# A Nanobody Against a Chloroflexota Response Regulator

The target is a response regulator transcription factor from Chloroflexota. Every structure and every verdict on binding below is a computed prediction, drawn from modelled interfaces rather than from measurement.

Target, numbered along the chain as shown: MTKDKGQKIKILIADDHALFREGLRSLLEDQRDIEVVGEAEDGLQVERMAQTLQPDVILMDINMPVIDGVEATRAILRQNDSIGIVVLTMHRQDEYVFDALRAGARAYLLKDTRSRRLLEVIRAVSQGQSVIEPDMASRLLKEFRRLGQAEAKPQPAYQKLTEQERRILSYVAEGASNKEIAEAMSLAERTVKNYLTVIFQKLQVNNRTEAAIRAVKDGLVR

Starting design, a nanobody numbered sequentially along its chain, and the first reference: QVQLVESGGGSVQAGGSLRLSCAASGSVSSIKIAGWYRQAPGKQRELVAAISDEGDTYYADFVKGRFTISRDNAKNTVYLQMNSLKPEDTAVYYCKAQVTLRTPSGTREDYWGQGTQVTVSS

Folding the sequences together gives this model.
């Protein structure tokens, strides 16, 4: 629905980085049609403040402690689906974009987005629009068709791994040590450890034994 | 070094209760926010409940009304009281928390616990 003439767009900022929040507040408060009504550092604060402050738009960081921005988006929109949520993130990983939009976010932007573009998106979202970058639109349509045709089963976790991450997971499933993986792939051991940290996070496992089991049972590797 | 130590898991009949504990040990000043995730075989890890240092709570739709999250700040410990357990609650339960470290800067860092098994038999 349309917002009354003369009323400012009420913005809630949710991000756990204080300097970024300060920069956003400064940019937004320079606008005659925008008012920052609150700031939240985590997913519980943003949910509480959404309920009490009734913002028109939430600028939602995806990487917040314990409850990420996707889950926070889902929780907020379950209570009030008229709030426009714009996800801001440092990450360019497609799985976050799809998860956020499936949770009901109306836009997804990188944190390095130009100020003019951010303001345009905020105003469009406050009016009930969804804003999707053109290069993402065709991918989102394919994903939505796939979900509408598929059973309600979760997607295999391995489809979110990069090719390099999948190669490393193959070695882990075969029982290779980090040293052996580093030698096989011409990487430093520290680089292998960093890849494994990301792989464990993406597979939602806590150690290499769980990762190996998940890889074999879910058919993520040969 | 900081560790989140879970306890209280085990096997119980459907309709029964369990209380999970997650204690933050090491050089920890406080827990800023904490929660419980669970992962059943073949499923993705999912958020169950969370609690902040301001007392705000979250419960996933599937557990609302049956589980209660609470905290004891003096012990840097978070609890999940699980009542009216169902076989579909069978999973490994993981504590996740952002803690404030006992350092001059008061740095905040995220940690996962090792997991504790909950098995609910019909």
């Amino acid at each position: 629905m349309t917002k009354d003439k003369g009323q400012k767009i009420k913005i809630l900022i949710a991000d756990d980085h204080a300097l970024f929040r300060e920069g956003l507040r400064s940019l937004l408060e320079d606008q005659r049609d925008i008012e920052v009504v609150g700031e939240a550092e985590d997913g519980l604060q943003v949910e509480r403040m959404a309920q009490t402050l009734q913002p028109d738009v939430i600028l939602m960081d995806i990487n917040m402690p314990v409850i990420d921005g996707v889950e926070a988006t889902r929780a907020i929109l379950r209570q009030n689906d008229s709030i426009g949520i714009v996800v801001l993130t440092m990450h360019r990983q497609d799985e976050y974009v799809f998860d956020a939009l499936r949770a009901g976010a109306r836009a997804y932007l990188l944190k390095d987005t130009r100020s003019r573009r951010l303001l345009e998106v905020i105003r469009a979202v406050s009016q009930g629009q969804s804003v999707i970058e053109p290069d993402m639109a065709s991918r989102l349509l394919k994903e939505f068709r796939r979900l509408g045709q598929a059973e309600a089963k979760p997607q295999p976790a391995y489809q979110k791994l990069t090719e390099q991450e999948r190669r490393i997971l193959s070695y882990v499933a075969e029982g290779a040590s980090n040293k052996e993986i580093a030698e096989a792939m011409s990487l430093a051991e520290r680089t292998v450890k960093n890849y494994l940290t990301v792989i464990f996070q993406k597979l939602q496992v806590n150690n290499r034994t769980e990762a190996a089991i998940r890889a074999v049972k879910d058919g993520l590797v040969r | 070094q900081v560790q989140l130590v879970e306890s209280g898991g085990g096997s119980v009949q459907a309709g029964g209760s369990l209380r999970l504990s997650c204690a933050a040990s090491g050089s920890v000043s406080s827990i800023k926010i904490a929660g419980w995730y669970r992962q059943a075989p073949g499923k993705q890890r999912e958020l169950v409940a969370a609690i902040s240092d301001e007392g705000d709570t979250y419960y996933a739709d599937f557990v609302k009304g049956r589980f209660t999250i609470s905290r004891d700040n003096a012990k840097n410990t978070v609890y999940l009281q699980m009542n009216s357990l169902k076989p579909e609650d069978t999973a490994v339960y993981y504590c996740k928390a952002q803690v404030t470290l006992r350092t001059p800067s008061g740095t905040r860092e995220d940690y996962w616990g090792q997991g504790t098994q909950v098995t609910v038999s019909s």

## CDR3 against the target's loops: positions 98 and 108

The first design carried two edits, Q98Y and R108S. Scored against the reference, the pair was predicted to be strongly detrimental, so the reference stayed as it was. In the reference, the binder's Q98 packed against the target's P65, and its R108 formed a salt bridge with the target's E41. The model could not place the double variant with confidence, so its new contacts are unknown. Serine has no charge to offer E41, which may have contributed, but the two edits were not separated.

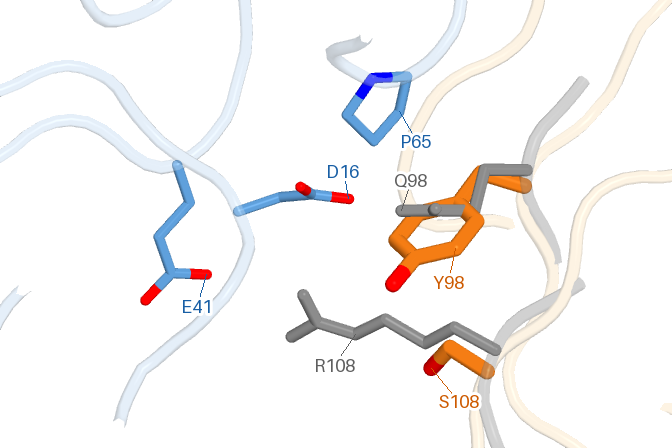
Close-up of Q98Y and R108S near target residues D16, E41 and P65, with the old side chains in gray, the new ones in orange and the target in blue. In every panel, a dashed line is a polar contact in that particular model; the description keeps to bonds found in a majority of the models.

## CDR2 and CDR1: positions 57 and 34

The next design changed one CDR2 residue, T57I. All told, the variant was predicted to bind the target about as strongly as the reference, which was kept. T57 only grazed the target's L44, and I57 did the same. Swapping a polar side chain for a greasy one probably mattered little because the contact was so slight.

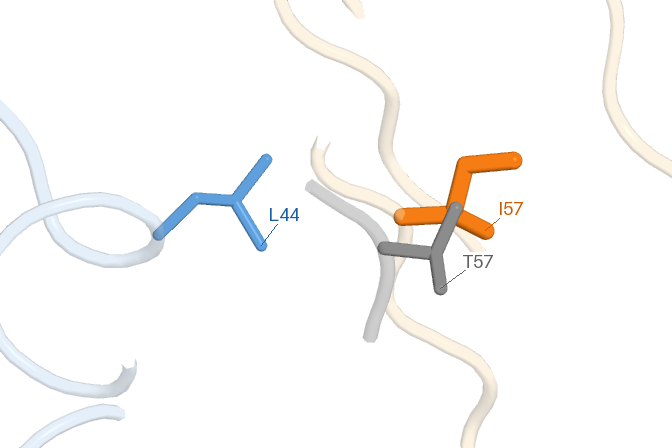
Close-up of T57I beside target residue L44.

In CDR1, the edit was A34P. Per the model, binding moved sharply downward relative to the reference, and the edit was dropped. A34 had only a marginal contact with the target's V66, and no reliable placement emerged for the variant. So small a contact does not explain so large a drop. Proline restricts the backbone, and that may have disturbed the loop itself.

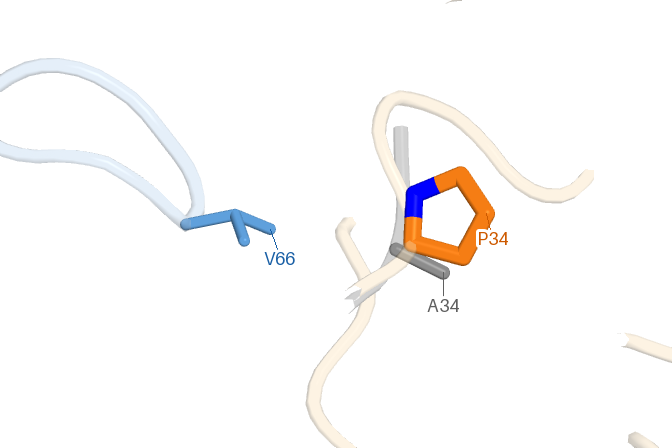
Close-up of A34P, laid onto the reference's pose, near target residue V66.

The same position was then given a different side chain, A34V. With this variant on the binder, predicted affinity was greatly decreased relative to the reference, which again stood. The starting contact was the same light touch on V66, and again the model gave no dependable pose. Valine is only modestly larger than alanine and lacks proline's constraint, so the inference that fits both edits is that there was little room for added bulk here.

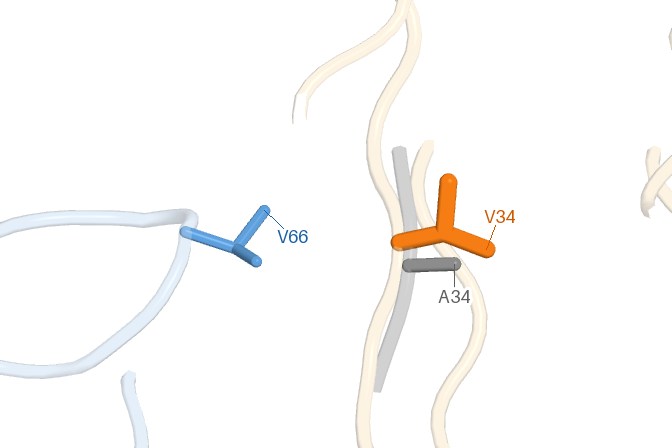
Close-up of A34V near target residue V66.

## CDR1, CDR2 and the base of CDR3 in pairs

The next design paired D56Y in CDR2 with A97F in CDR3. In our computational screen, the pair was predicted to weaken binding greatly, and neither edit was kept. The binder's D56 had packed on the target's L44 and R48 and formed a salt bridge with R48, while A97 just met V66. No trustworthy pose came back. Tyrosine lacks the negative charge that paired with R48, a plausible cost, but phenylalanine's added bulk at 97 could equally be to blame.

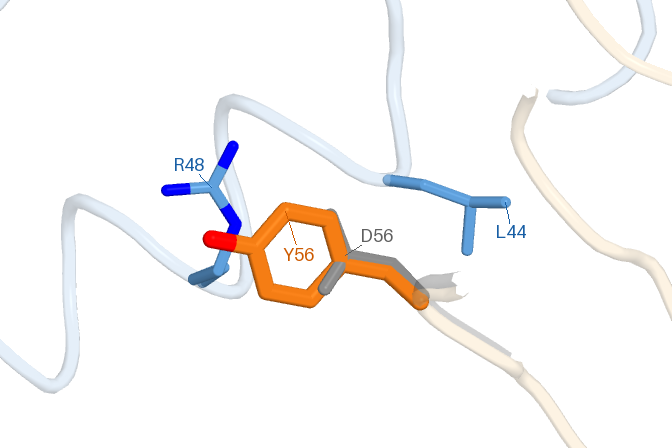
Close-up of D56Y, laid onto the reference's pose, near target residues L44 and R48.

A34W and A50F came next, together. Scored against the reference, they were predicted to be heavily detrimental, and the reference was unchanged. A34 had little contact beyond the edge of V66, whereas A50, in CDR2, packed on the target's I67. Where the new rings would sit is unresolved. Two small residues became large aromatic ones, so crowding is a reasonable inference, though not one that can be assigned to either position.

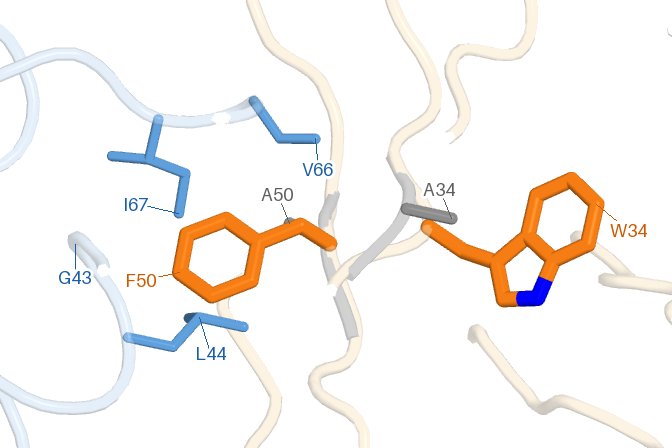
Close-up of A50F and A34W, laid onto the reference's pose, near target residues G43, L44, V66 and I67.

Another pair, K32E in CDR1 and K96N in CDR3, altered the binder's charge. All told, the variant was predicted to bind the target far more weakly, and it was set aside. K32 had formed a salt bridge with the target's D42, and K96 had brushed V66. The model did not settle on a pose for the variant. Glutamate at 32 would put a negative charge where the reference paired a positive one with D42, so repulsion is a likely part of the loss. K96N's share is unknown.

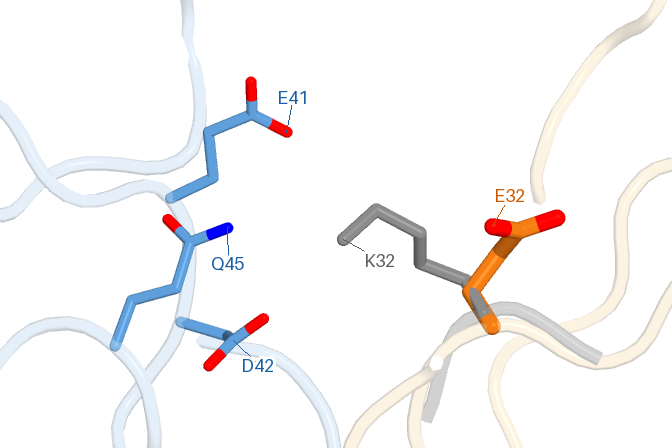
Close-up of K32E, laid onto the reference's pose, near target residues E41, D42 and Q45.

G35M and S52F were also tried together. Per the model, binding moved steeply downward relative to the reference, which remained in place. G35, in CDR1, had touched V66 lightly, and S52, in CDR2, had done the same at L44. The variant's placement was too uncertain to read. Both new side chains are much larger than the old, so a clash is possible, but the contacts do not show one.

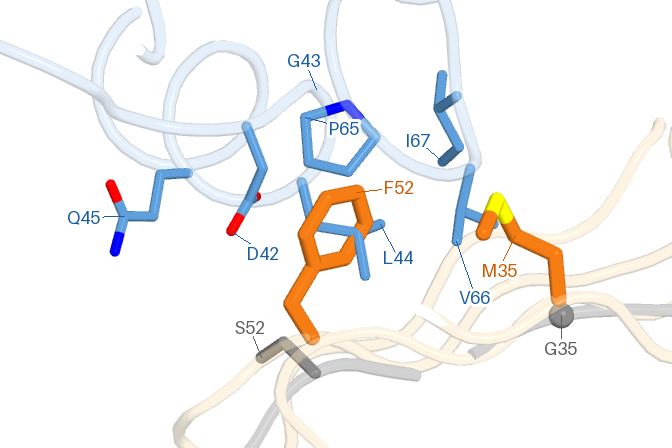
Close-up of S52F and G35M, laid onto the reference's pose, near target residues D42, G43, L44, Q45, P65, V66 and I67.

Position 35 was then edited alone, with a smaller change, G35A. With this variant on the binder, predicted affinity roughly matched the reference, so nothing was carried forward. A35 kept the same faint contact with V66. Around it, the binder's K32 lost its salt bridge with D42 and E54 its hydrogen bond to Q45, while Y58 gained a hydrogen bond to R78 and K96 packed on V66. These gains and losses may have offset one another. One added methyl group, at least, seemed tolerable.

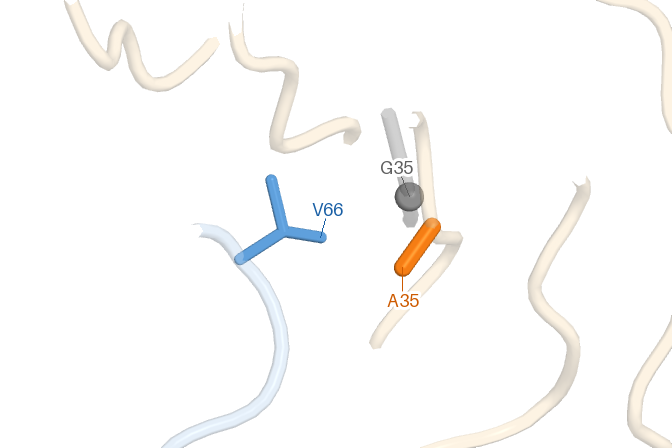
Close-up of G35A near target residue V66.

## The acidic side chains of CDR2: positions 54 and 56

D56N and T57L were introduced together. In our computational screen, this pair was predicted to weaken binding, and the reference was retained. N56 still packed on the target's L44 but lost both its packing and its salt bridge with R48, while L57 grazed L44 much as T57 had. Asparagine is close to aspartate in size but neutral, so the lost charge pairing is the likeliest reason, although T57L was never tested alone. K32's salt bridge with D42 was also missing.

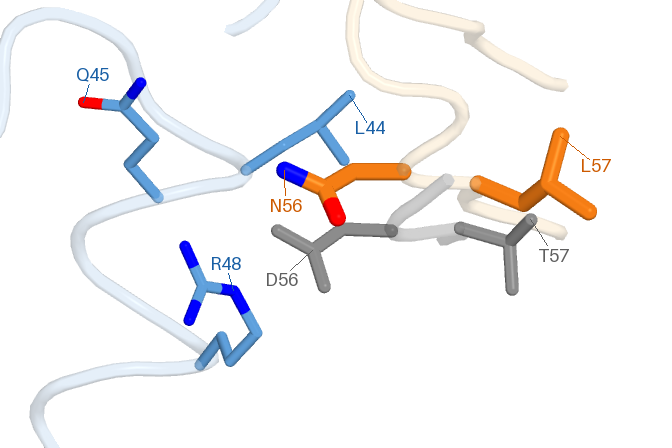
Close-up of D56N and T57L near target residues L44, Q45 and R48.

The neighbouring acid was changed in E54T. Scored on its own, the edit was predicted to be detrimental, and it was not adopted. E54 had made a hydrogen bond to the target's Q45 and a salt bridge with R48; T54 held no lasting contact with the target. Threonine is shorter and uncharged, so it could not replace the salt bridge. K32's bridge to D42 disappeared here too, but it had also gone in G35A, where predicted binding barely changed.

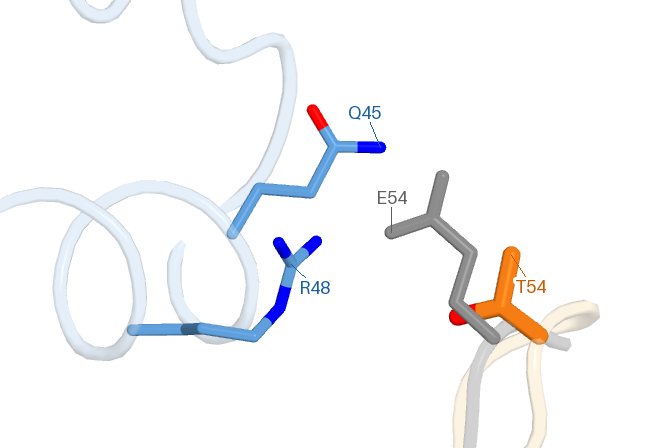
Close-up of E54T near target residues Q45 and R48.

## CDR3 beside P65 and V66: positions 110, 96 and 97

In CDR3, the edit was D110E. All told, the variant was predicted to bind the target more strongly, and it became the new reference. D110 had only skirted the target's P65. E110 packed on P65 and its side chain formed a hydrogen bond to the backbone of V66. Glutamate keeps the negative charge but is longer, and that extra reach probably accounts for the new contacts.

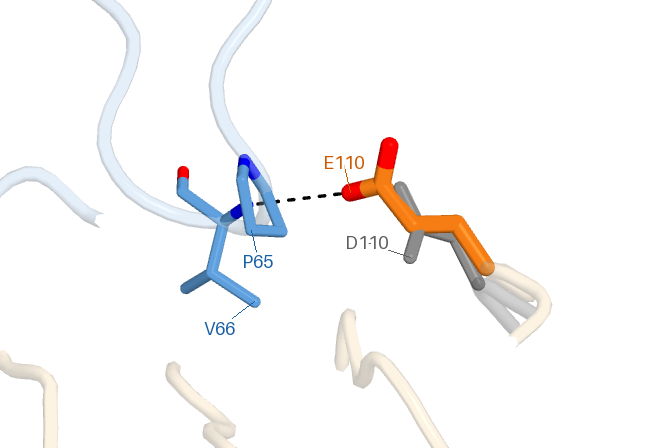
Close-up of D110E near target residues P65 and V66.

On this new reference, K96L was tried. Per the model, binding moved far downward, and D110E remained the only accepted edit. K96 now packed on the target's V66, but no confident placement was found for L96. Leucine is itself well suited to packing on valine, so the listed contact does not explain the result. The loss of lysine's positive charge may matter in some way the model does not show.

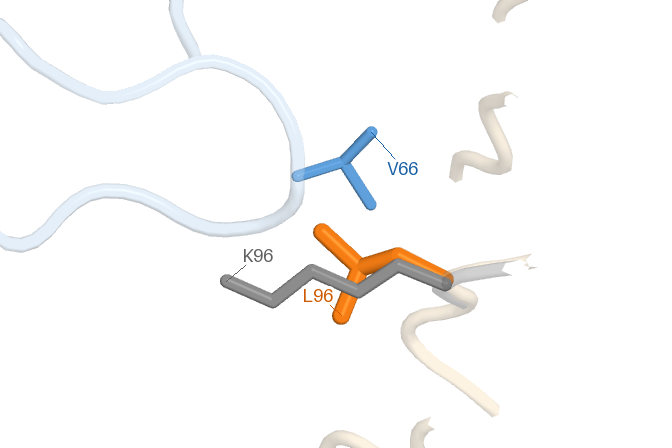
Close-up of K96L, laid onto the reference's pose, near target residue V66.

A97F returned, this time without a partner. With this variant on the binder, predicted affinity was greatly decreased relative to the reference, which held. A97 had merely touched V66, and the variant's own contacts could not be resolved. Phenylalanine is far bulkier than alanine, and crowding is again the simplest inference. The edit alone was enough for a large predicted loss, so the earlier pair with D56Y says little about position 56.

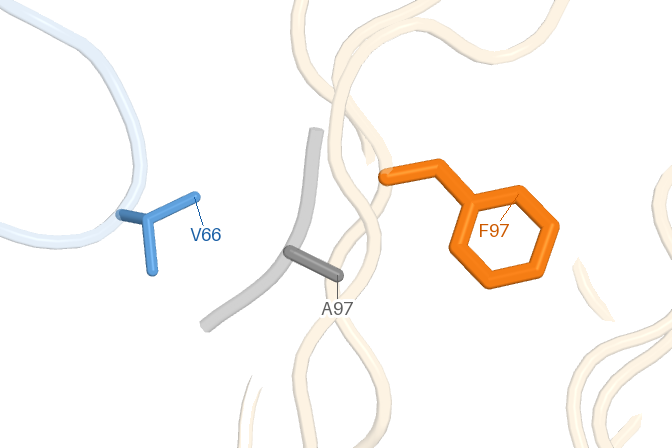
Close-up of A97F near target residue V66.

## CDR2 and CDR1 on the updated reference: positions 52, 57, 58 and 34

S52N changed one polar CDR2 residue into another. In our computational screen, it was predicted to strengthen binding, and it joined D110E in the reference. S52 had been at the margin of L44; N52 formed a hydrogen bond to the target's D42 and packed on both D42 and L44. Asparagine's longer polar side chain plausibly made this possible. The binder's E54 also gained packing on Q45, while L47 lost its packing on E71.

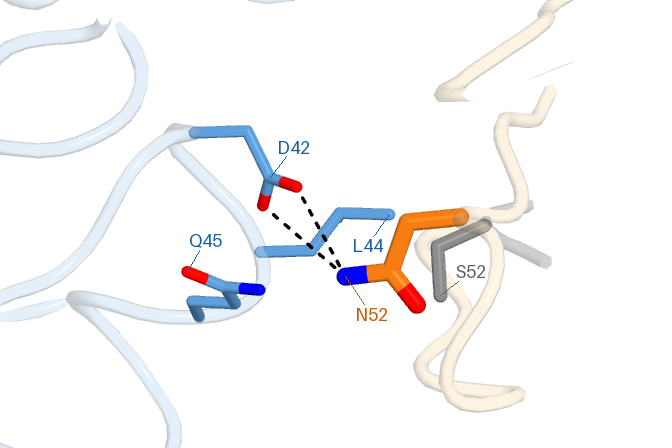
Close-up of S52N near target residues D42, L44 and Q45.

The next design combined T57I with Y58R. Scored together, the edits were predicted to be beneficial, and both were carried forward. I57 still made only slight contact with L44. Y58 had packed on the target's I67 and hydrogen-bonded to E71; R58 instead packed on E47 and E71 and formed salt bridges with both. A positive side chain suits that acidic pair. T57I alone had earlier made little difference, so Y58R probably supplied most of the gain, though it was not isolated.

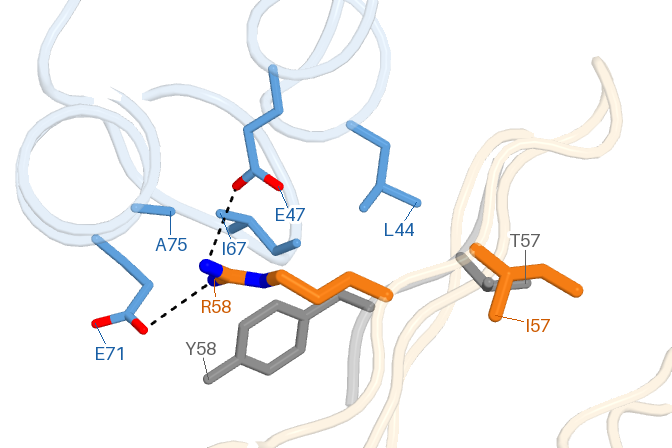
Close-up of Y58R and T57I near target residues L44, E47, I67, E71 and A75.

A34W was then tested by itself. All told, the variant was predicted to bind the target far more weakly, and the reference was left alone. W34 made no steady contact with the target, and elsewhere the binder's L47 lost its packing on I67 and R108 its salt bridge with E41. Tryptophan's size may have disturbed the surrounding interface. As a single edit it was sufficient for a large predicted loss, so the earlier pairing with A50F cannot be used to judge position 50.

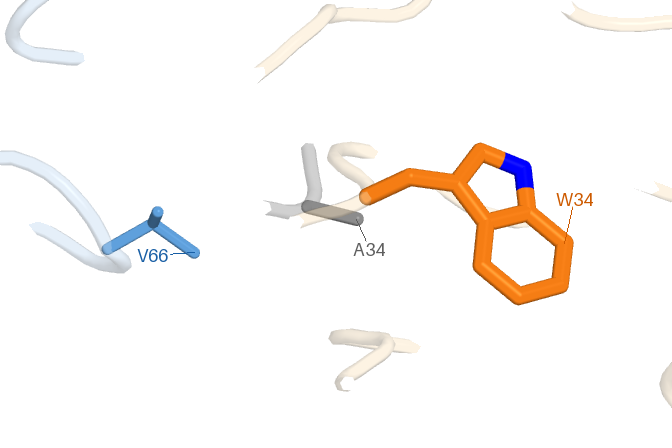
Close-up of A34W near target residue V66.

The best design overall therefore carried D110E, S52N, T57I and Y58R, and was predicted to bind far more strongly than the starting design: QVQLVESGGGSVQAGGSLRLSCAASGSVSSIKIAGWYRQAPGKQRELVAAINDEGDIRYADFVKGRFTISRDNAKNTVYLQMNSLKPEDTAVYYCKAQVTLRTPSGTREEYWGQGTQVTVSS

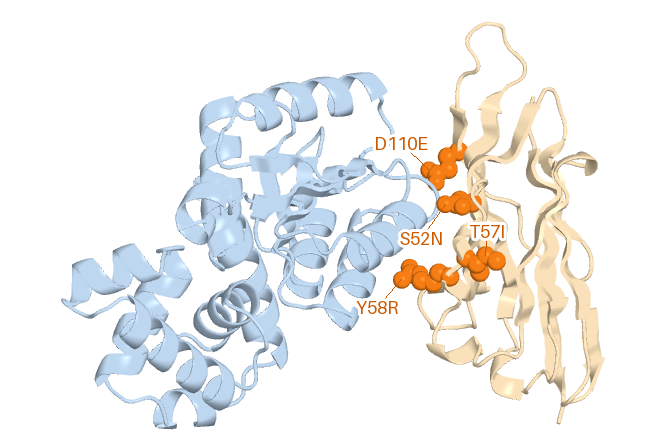
The whole final complex, with the target in pale blue, the binder in pale orange and the side chains that differ from the start as orange spheres.

## What this target wants from a binder

The predictions favor a binder that matches charge with charge around a small greasy patch. In the final model, the binder's I33 packed on the target's L44, P65 and V66, and L47 and A50 packed on I67. Neither I33 nor L47 was edited, so their importance is inferred from contacts alone.

Around that patch, the target's acids favor positive partners: arginine at 58 for E47 and E71, arginine at 108 for E41, and lysine at 32, which met D42 at the start and E41 at the end. The evidence for 32, 58 and 108 comes from paired edits, so it is suggestive rather than settled. The target's R48 favors acids at 54 and 56. The case is clearer at 54, where threonine was tested alone.

Reach mattered as well. Glutamate at 110 and asparagine at 52 gained contacts that their shorter predecessors lacked. Position 57 had little influence as isoleucine.

The predictions advise against bulk at 34 and 97, where every larger residue tried came with a large predicted loss. Position 35 accepted alanine; methionine there was tested only alongside S52F. Lysine is best kept at 96, although the contacts do not say why.